Biochemist: The target is a carrier domain-containing protein from Marinobacterium, possibly just one domain of it: MNETAKNSEQILAILKRELGNIAPEADLDALEPSLDVREELDIDSFDFVRYIAAVCETLETDVPEQDYIEFSTLERAQRYLLR

The starting binder is a nanobody, numbered sequentially rather than by an antibody scheme: QVQLQESGGGSVQAGGSLKLSCAASGRTSGILLMGWFRQAPGQDREFVATISSLGTTDYADSVKGRFTISRDNAKNTGYLQMNSLKPEDTAVYYCAALRIPGRGLEPEPLYWGQGTQVTVSS

The two are predicted to dock like this:
């Protein structure tokens, strides 16, 4: 993946793909980016952490535990990862 | 590798209380989450509660206000205090743990205990 993998569009696609792996029946295109993904998709904390881990593996980055809250919504996670 | 051993299960009448314990051994440094799931006969396993290494807790709606999760990081042990038990709480309770995720050739698996039976009679 080239430098565009970190652009806003590519990061959002990766987030949605990894969320889809843990919530395969969800309509991720209908998920409002400002809403809490755990509440909207009814996923538990183990799934949430595994989602973050999968995103980190794809992007070859690390996210410390104190920053996991940034992944509560798609828009926060996207903003965090664009830094 | 992490090994998990549950204890504290048993039989109790509705309205009663039980406290489950989960002792972790092996590669216990870096355990991020400890938690509990349960499975009743003929049903899918369901999430009950988690606690992070920072003390952040999460509960299934069905147990909020009745169950309290805690952990003792020095003893590598998690606890589930179950109060106001109902017959629908009857299940095998499984401890689970997840080590800090990271990049690598091998993802961290979810570790499971063998389960402990909780039976609540009406």
């Amino acid at each position: 993946m080239n430098e565009t993998a970190k652009n806003s569009e590519q990061i959002l696609a990766i987030l949605k793909r990894e969320l889809g792996n843990i919530a395969p029946e969800a309509d991720l295109d209908a998920l409002e980016p400002s809403l809490d993904v755990r509440e909207e998709l009814d996923i538990d904390s183990f799934d949430f952490v595994r989602y973050i881990a999968a995103v980190c593996e794809t992007l070859e980055t690390d996210v410390p535990e104190q920053d996991y809250i940034e992944f509560s919504t798609l828009e926060r996670a996207q903003r965090y990862l664009l830094r | 590798q992490v090994q998990l051993q549950e204890s504290g299960g048993g039989s109790v009448q509705a309205g009663g209380s039980l406290k489950l314990s989960c002792a972790a051994s092996g590669r216990t440094s870096g355990i991020l989450l400890m938690g509990w799931f349960r499975q009743a006969p003929g049903q899918d396993r369901e999430f009950v509660a988690t606690i992070s290494s920072l003390g952040t807790t999460d509960y299934a709606d069905s147990v909020k206000g009745r169950f309290t999760i805690s952990r003792d990081n020095a003893k590598n042990t998690g606890y589930l205090q179950m109060n106001s038990l109902k017959p629908e709480d009857t299940a095998v309770y499984y401890c689970a743990a997840l080590r800090i995720p990271g990049r690598g050739l091998e993802p961290e698996p979810l570790y499971w205990g063998q389960g402990t039976q909780v039976t609540v009679s009406s």

Where do they meet?

Structural biologist: All structures and binding effects here come from computation, not experiment. The site centres on the target's helical residues Ser45, Phe46, Val49, Glu65 and Tyr68. Binder Leu33, Phe37, Thr50, Ala96, Leu98 and Leu110 gather around target Phe46, while binder Ser52 and Ser53 hydrogen-bond to target Glu65.

Biochemist: Does p.Leu32Pro/p.Ser52Phe enhance affinity over the starting design?

Structural biologist: No, predicted affinity is greatly diminished. Originally, Leu32 in CDR1 touches target Val49, Glu65 and Tyr68, and Ser52 in CDR2 bonds to Glu65. The variant cannot be placed reliably, and this pair alone cannot show which substitution is responsible.

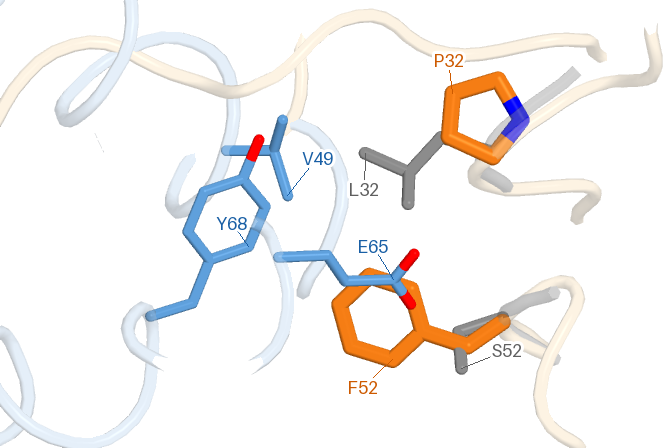
The p.Leu32Pro/p.Ser52Phe variant is laid onto the earlier pose, with old side chains gray, new ones orange, and target Val49, Glu65 and Tyr68 blue. The close-ups each come from a single predicted structure, whose polar contacts are dashed; the text follows the consensus of the predictions, so the two can differ.

Biochemist: Does p.Leu33Phe gain or lose affinity?

Structural biologist: It loses predicted affinity. Leu33 in CDR1 fits against target Ser45, Phe46 and Val49. A rigid ring may be too bulky there, though there is no dependable pose to confirm it.

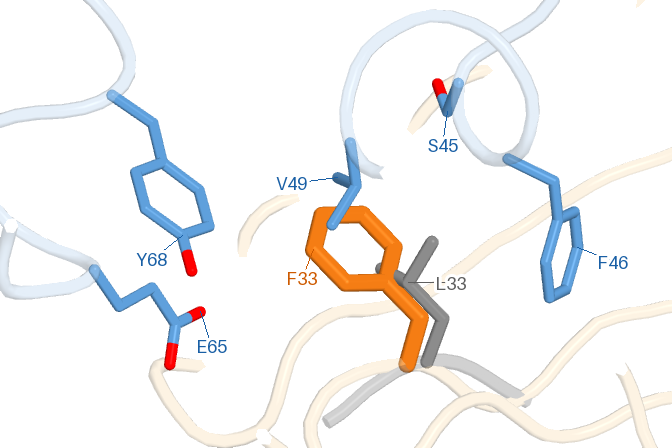
Binder p.Leu33Phe is shown with target Ser45, Phe46, Val49, Glu65 and Tyr68.

Biochemist: Would p.Leu54His/p.Leu98Val leave binding unaffected?

Structural biologist: No, binding is expected to drop. Leu54 in CDR2 rests against target Glu65, and Leu98 in CDR3 against Phe46 and Val49. Histidine is more polar and valine shorter, so either might weaken the packing, but the variant's placement is uncertain.

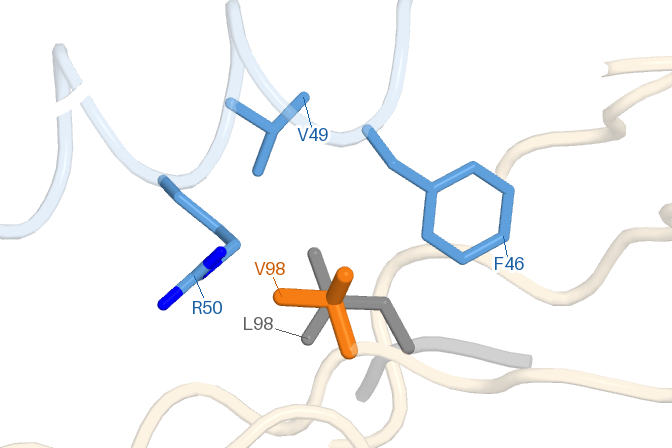
Binder p.Leu98Val is shown with target Phe46, Val49 and Arg50.

Biochemist: Tell me whether p.Ser52Phe/p.Arg103His loses or gains affinity.

Structural biologist: It gains predicted affinity and becomes the current lead. Binder position 52 trades its hydrogen bond to target Glu65 for a ring lying against Ser45, Val49, Glu65 and Tyr68. In CDR3, where Arg103 touches target Glu60, His103 instead contacts and hydrogen-bonds to Asp62. Either the broader packing or the new bond could account for the gain.

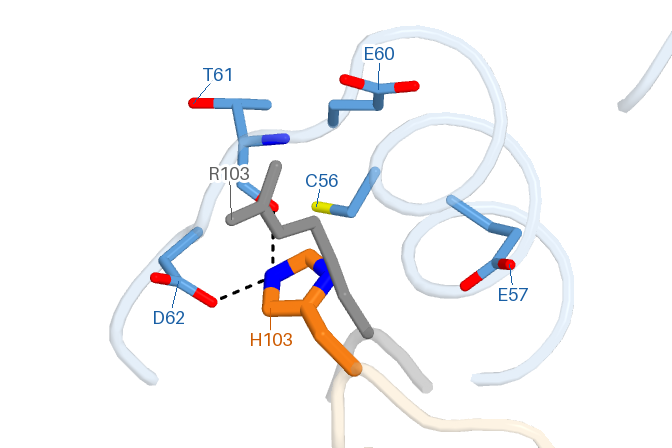
Binder p.Arg103His is shown with target Cys56, Glu57, Glu60, Thr61 and Asp62.

Biochemist: I'm considering ordering p.Leu32Pro on that background. Does it bind better or worse?

Structural biologist: Far worse, by prediction, and this time proline acts alone. No reliable pose emerges. Proline probably sacrifices leucine's reach to target Val49, Glu65 and Tyr68, and its constrained backbone may distort CDR1.

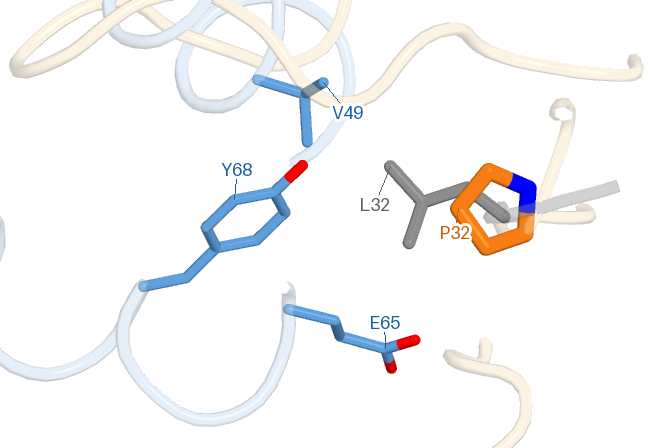
The p.Leu32Pro variant is laid onto the earlier pose beside target Val49, Glu65 and Tyr68.

Biochemist: Does p.Leu33Met enhance affinity over the current lead?

Structural biologist: No, predicted affinity is comparable, so leucine stays. Flexible, nonpolar methionine meets the same target residues, Ser45, Phe46 and Val49. Nearby changes may cancel out: binder Thr50 loses its hydrogen bond to target Ser45, for example, while binder Ser53 gains one to Glu65.

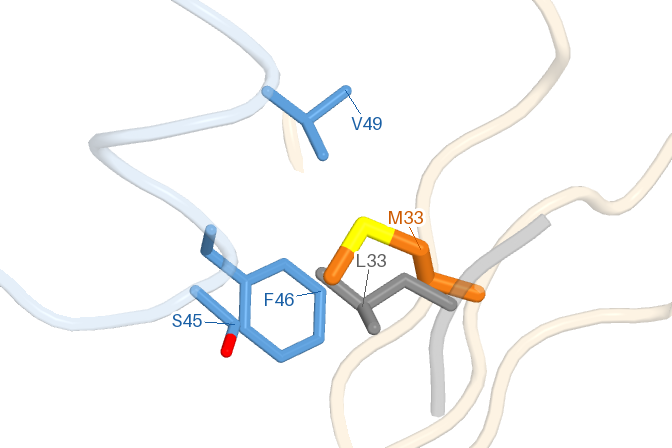
Binder p.Leu33Met is shown with target Ser45, Phe46 and Val49.

Biochemist: Explain whether p.Leu33His/p.Leu110Val gains or loses affinity.

Structural biologist: It loses heavily in the prediction. Leu33 and CDR3's Leu110 both lean on target Phe46. A polar ring and a shorter side chain plausibly cover that hydrophobic residue poorly, but the new contacts are unresolved and the effects inseparable.

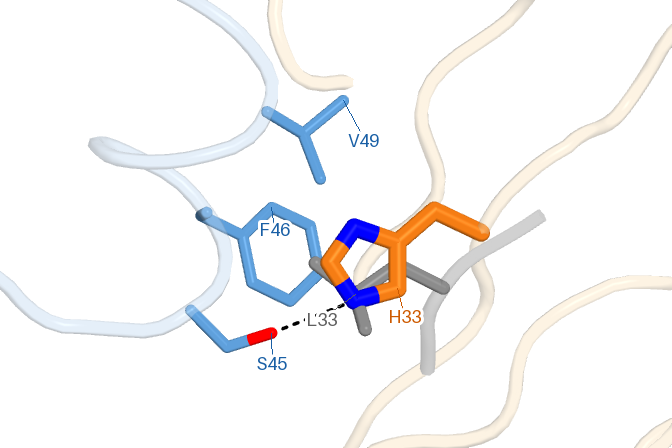
Binder p.Leu33His is shown with target Ser45, Phe46 and Val49.

Biochemist: Is it true that p.Leu110Phe leaves binding unaffected?

Structural biologist: Yes, computed binding is essentially unchanged, and the substitution is not kept. Phe110 retains contact with target Phe46 and adds Arg50, while binder Pro101 leaves target Val49. There seems to be room for a ring, but no net benefit.

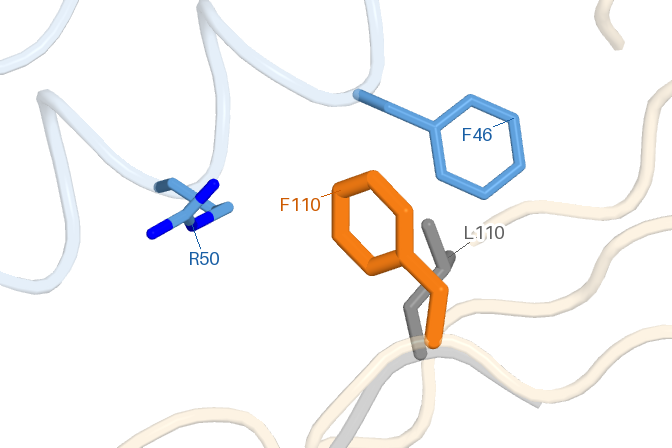
Binder p.Leu110Phe is shown with target Phe46 and Arg50.

Biochemist: Does p.Leu54Ile lose or gain affinity?

Structural biologist: It loses predicted affinity. In the current lead, Leu54 touches target Glu65 and Gln66, and its backbone hydrogen-bonds to Glu65. Isoleucine keeps the Glu65 interactions but misses Gln66. Branching closer to the backbone may spoil the fit, even though binder Ser53 gains a bond to Glu65.

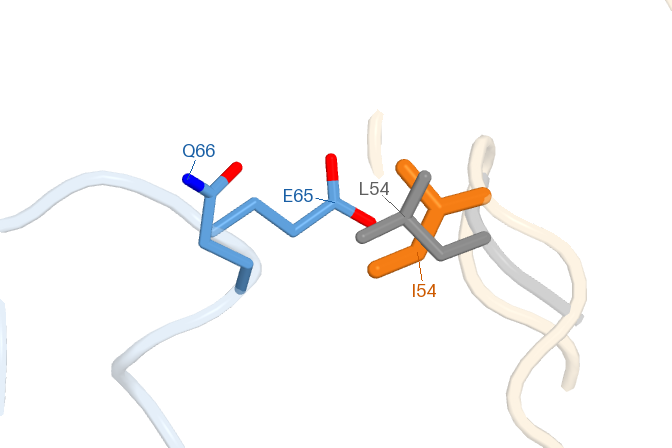
Binder p.Leu54Ile is shown with target Glu65 and Gln66.

Biochemist: If I order p.Phe52Met/p.Leu110Tyr, should I expect better or worse binding?

Structural biologist: Worse; modelled binding drops. Met52 keeps target Glu65 and Tyr68 but loses Ser45 and Val49. Tyr110 retains target Phe46, reaches Arg50, and hydrogen-bonds to Asp47 and the Phe46 backbone. Losing the ring at 52 may outweigh those additions, though neither substitution is isolated.

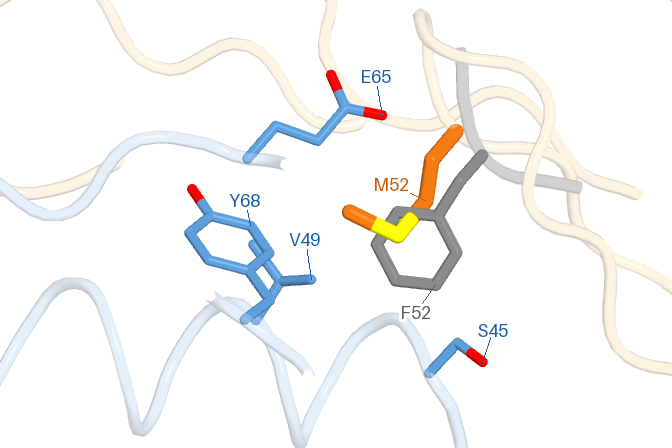
Binder p.Phe52Met is shown with target Ser45, Val49, Glu65 and Tyr68.

Biochemist: Does p.Leu54Tyr show enhanced affinity?

Structural biologist: No, predicted affinity is sharply diminished. Tyr54 still touches target Glu65, but the backbone hydrogen bond and Gln66 contact disappear. Binder Phe52 also leaves Glu65 and Tyr68, and binder Ser53 loses its backbone bond to Glu65. The large ring seems to dislodge this stretch of CDR2.

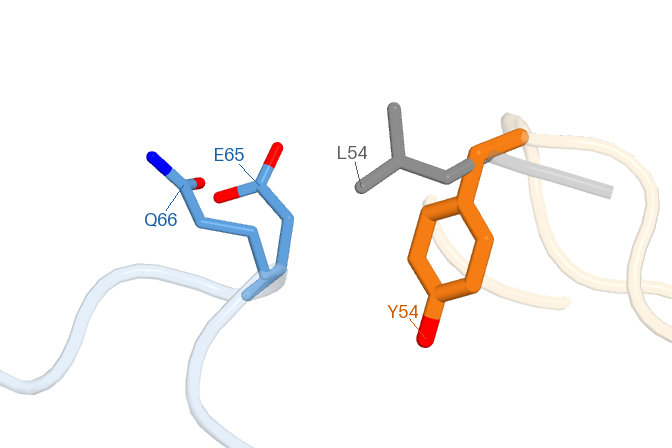
Binder p.Leu54Tyr is shown with target Glu65 and Gln66.

Biochemist: Is affinity gained or lost with p.Asp58Leu?

Structural biologist: Lost, according to the prediction. Asp58 in CDR2 only grazes target Ser45 in the current lead, as does leucine. The contacts don't explain this result.

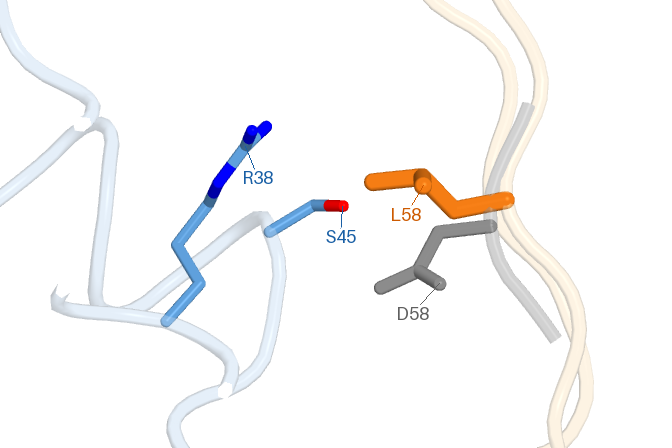
Binder p.Asp58Leu is shown with target Arg38 and Ser45.

Biochemist: Would binding be unaffected by p.Leu54Glu/p.Gly104Asn?

Structural biologist: No, predicted binding falls. Glu54 keeps the backbone bond but loses target Gln66 and puts a negative charge beside Glu65. In CDR3, Gly104 skims target Glu57, whereas Asn104 meets Asp62, and binder Glu106 now sits near Glu57. Repulsion between acids is a plausible cause in either loop.

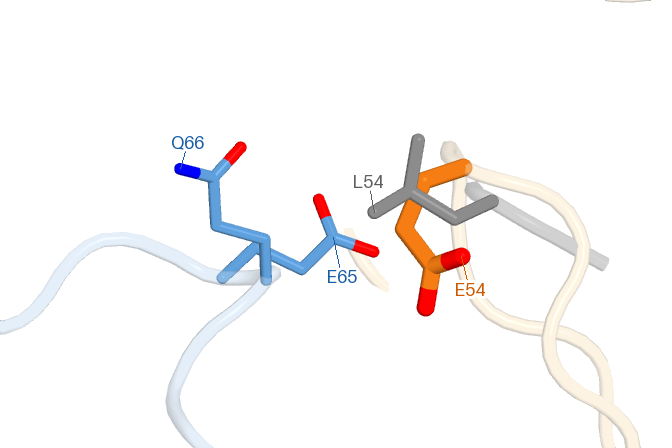
Binder p.Leu54Glu is shown with target Glu65 and Gln66.

Biochemist: Tell me whether p.Glu106Arg loses or gains affinity.

Structural biologist: It gains predicted affinity and becomes the current lead. Glu106 in CDR3 has no lasting target contact, whereas Arg106 lies against target Glu57 and forms a salt bridge, so the charge reversal appears to suit this acidic patch. Neighbouring contacts shift too: binder Pro101 leaves target Val49 and Ala53, binder Pro107 reaches Ala53, and the backbone of binder Glu108 bonds to target Arg50.

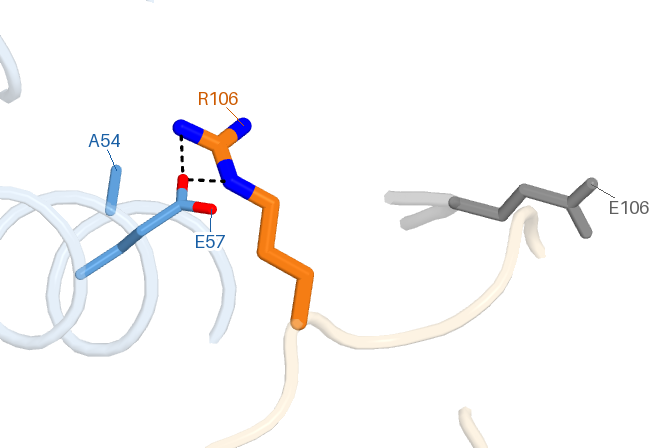
For p.Glu106Arg, the old binder is laid onto the new pose beside target Ala54 and Glu57.

Biochemist: Before I order p.Pro107Ser, does it bind better or worse?

Structural biologist: Better; predicted binding improves, making this the current lead. Pro107 rests against target Arg50 and Ala53, which serine merely brushes. However, binder Gly104 gains a backbone hydrogen bond to target Asp62, and Arg106 a salt bridge to target Glu18. Removing proline may let CDR3 settle more favorably, despite losses elsewhere, including binder Leu54's contact with Gln66.

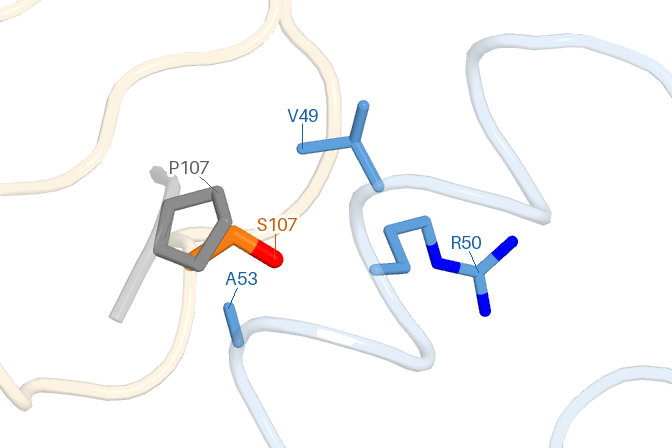
Binder p.Pro107Ser is shown with target Val49, Arg50 and Ala53.

Biochemist: Does p.Leu98Ser/p.Ser107Asp enhance affinity?

Structural biologist: No, computed affinity is greatly diminished. Leu98 spans target Phe46, Val49 and Arg50, while serine reaches only Phe46. Asp107 has no stable partner, and binder Asp58 and His103 lose their hydrogen bonds to target Ser45 and Asp62, respectively. Lost hydrophobic packing is a likely cause, but the added charge may contribute.

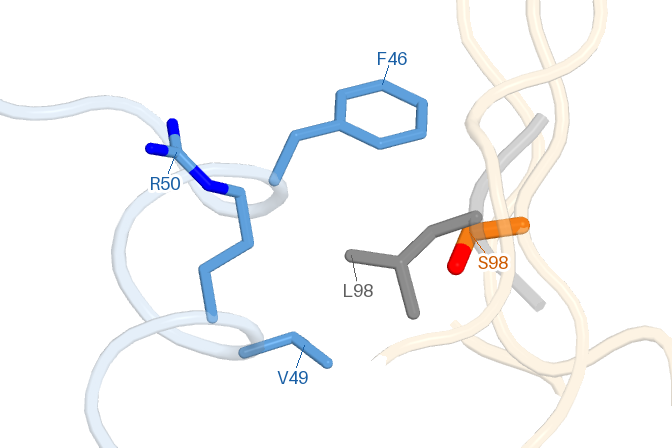
Binder p.Leu98Ser is shown with target Phe46, Val49 and Arg50.

Biochemist: Does p.Leu33Tyr gain or lose affinity?

Structural biologist: It loses a great deal of predicted affinity. Leu33 sits against target Phe46 and Val49, and the tyrosine variant has no trustworthy placement. Given the phenylalanine and methionine designs, I infer that this space accepts a flexible nonpolar chain more readily than a ring.

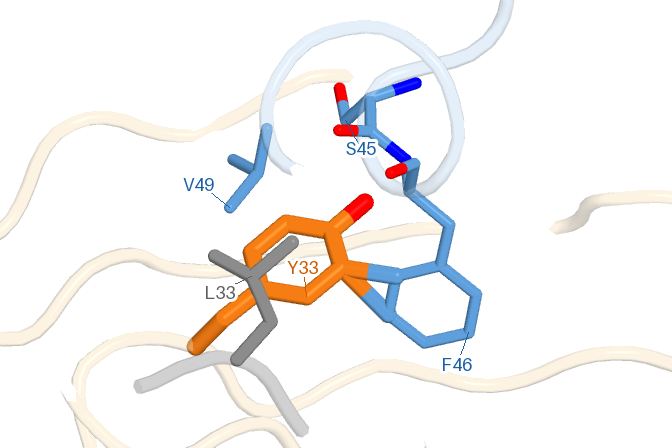
Binder p.Leu33Tyr is shown with target Ser45, Phe46 and Val49.

Biochemist: Which design is best overall?

Structural biologist: It is p.Ser52Phe/p.Arg103His/p.Glu106Arg/p.Pro107Ser, which has a confidently modelled interface and is predicted to bind far better than the start: QVQLQESGGGSVQAGGSLKLSCAASGRTSGILLMGWFRQAPGQDREFVATIFSLGTTDYADSVKGRFTISRDNAKNTGYLQMNSLKPEDTAVYYCAALRIPGHGLRSEPLYWGQGTQVTVSS

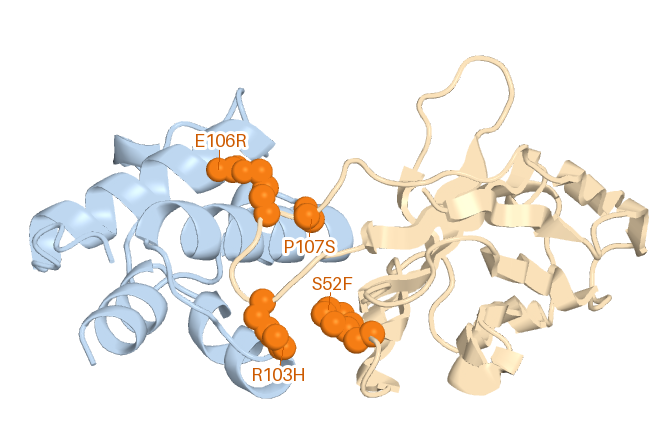
The final complex shows the target in pale blue and the binder in pale orange, with side chains that differ from the start as orange spheres.

Biochemist: So what does this target want from a binder?

Structural biologist: The predictions favor hydrophobic cover for target Phe46 and Val49, supplied by binder Leu33 and Leu98, with Leu110 and framework Phe37 and Phe47 also enclosing Phe46. Methionine is tolerated at 33 and phenylalanine at 110. Around target Glu65 and Tyr68, they favor binder Leu32, an aromatic Phe52, and Leu54 with its backbone hydrogen bond.

Along the target's acidic edge, they favor a polar, positive stretch of CDR3: His103 facing Asp62, Arg106 bridging Glu18 and Glu57, and serine rather than proline at 107. The gain from Phe52 and His103 is seen only as a pair.

In the binder, they argue against proline at 32, rings at 33, isoleucine or tyrosine at 54, and leucine at 58. Less firmly, because the evidence comes from paired substitutions, they discourage an acid at 54 and a smaller side chain at 98.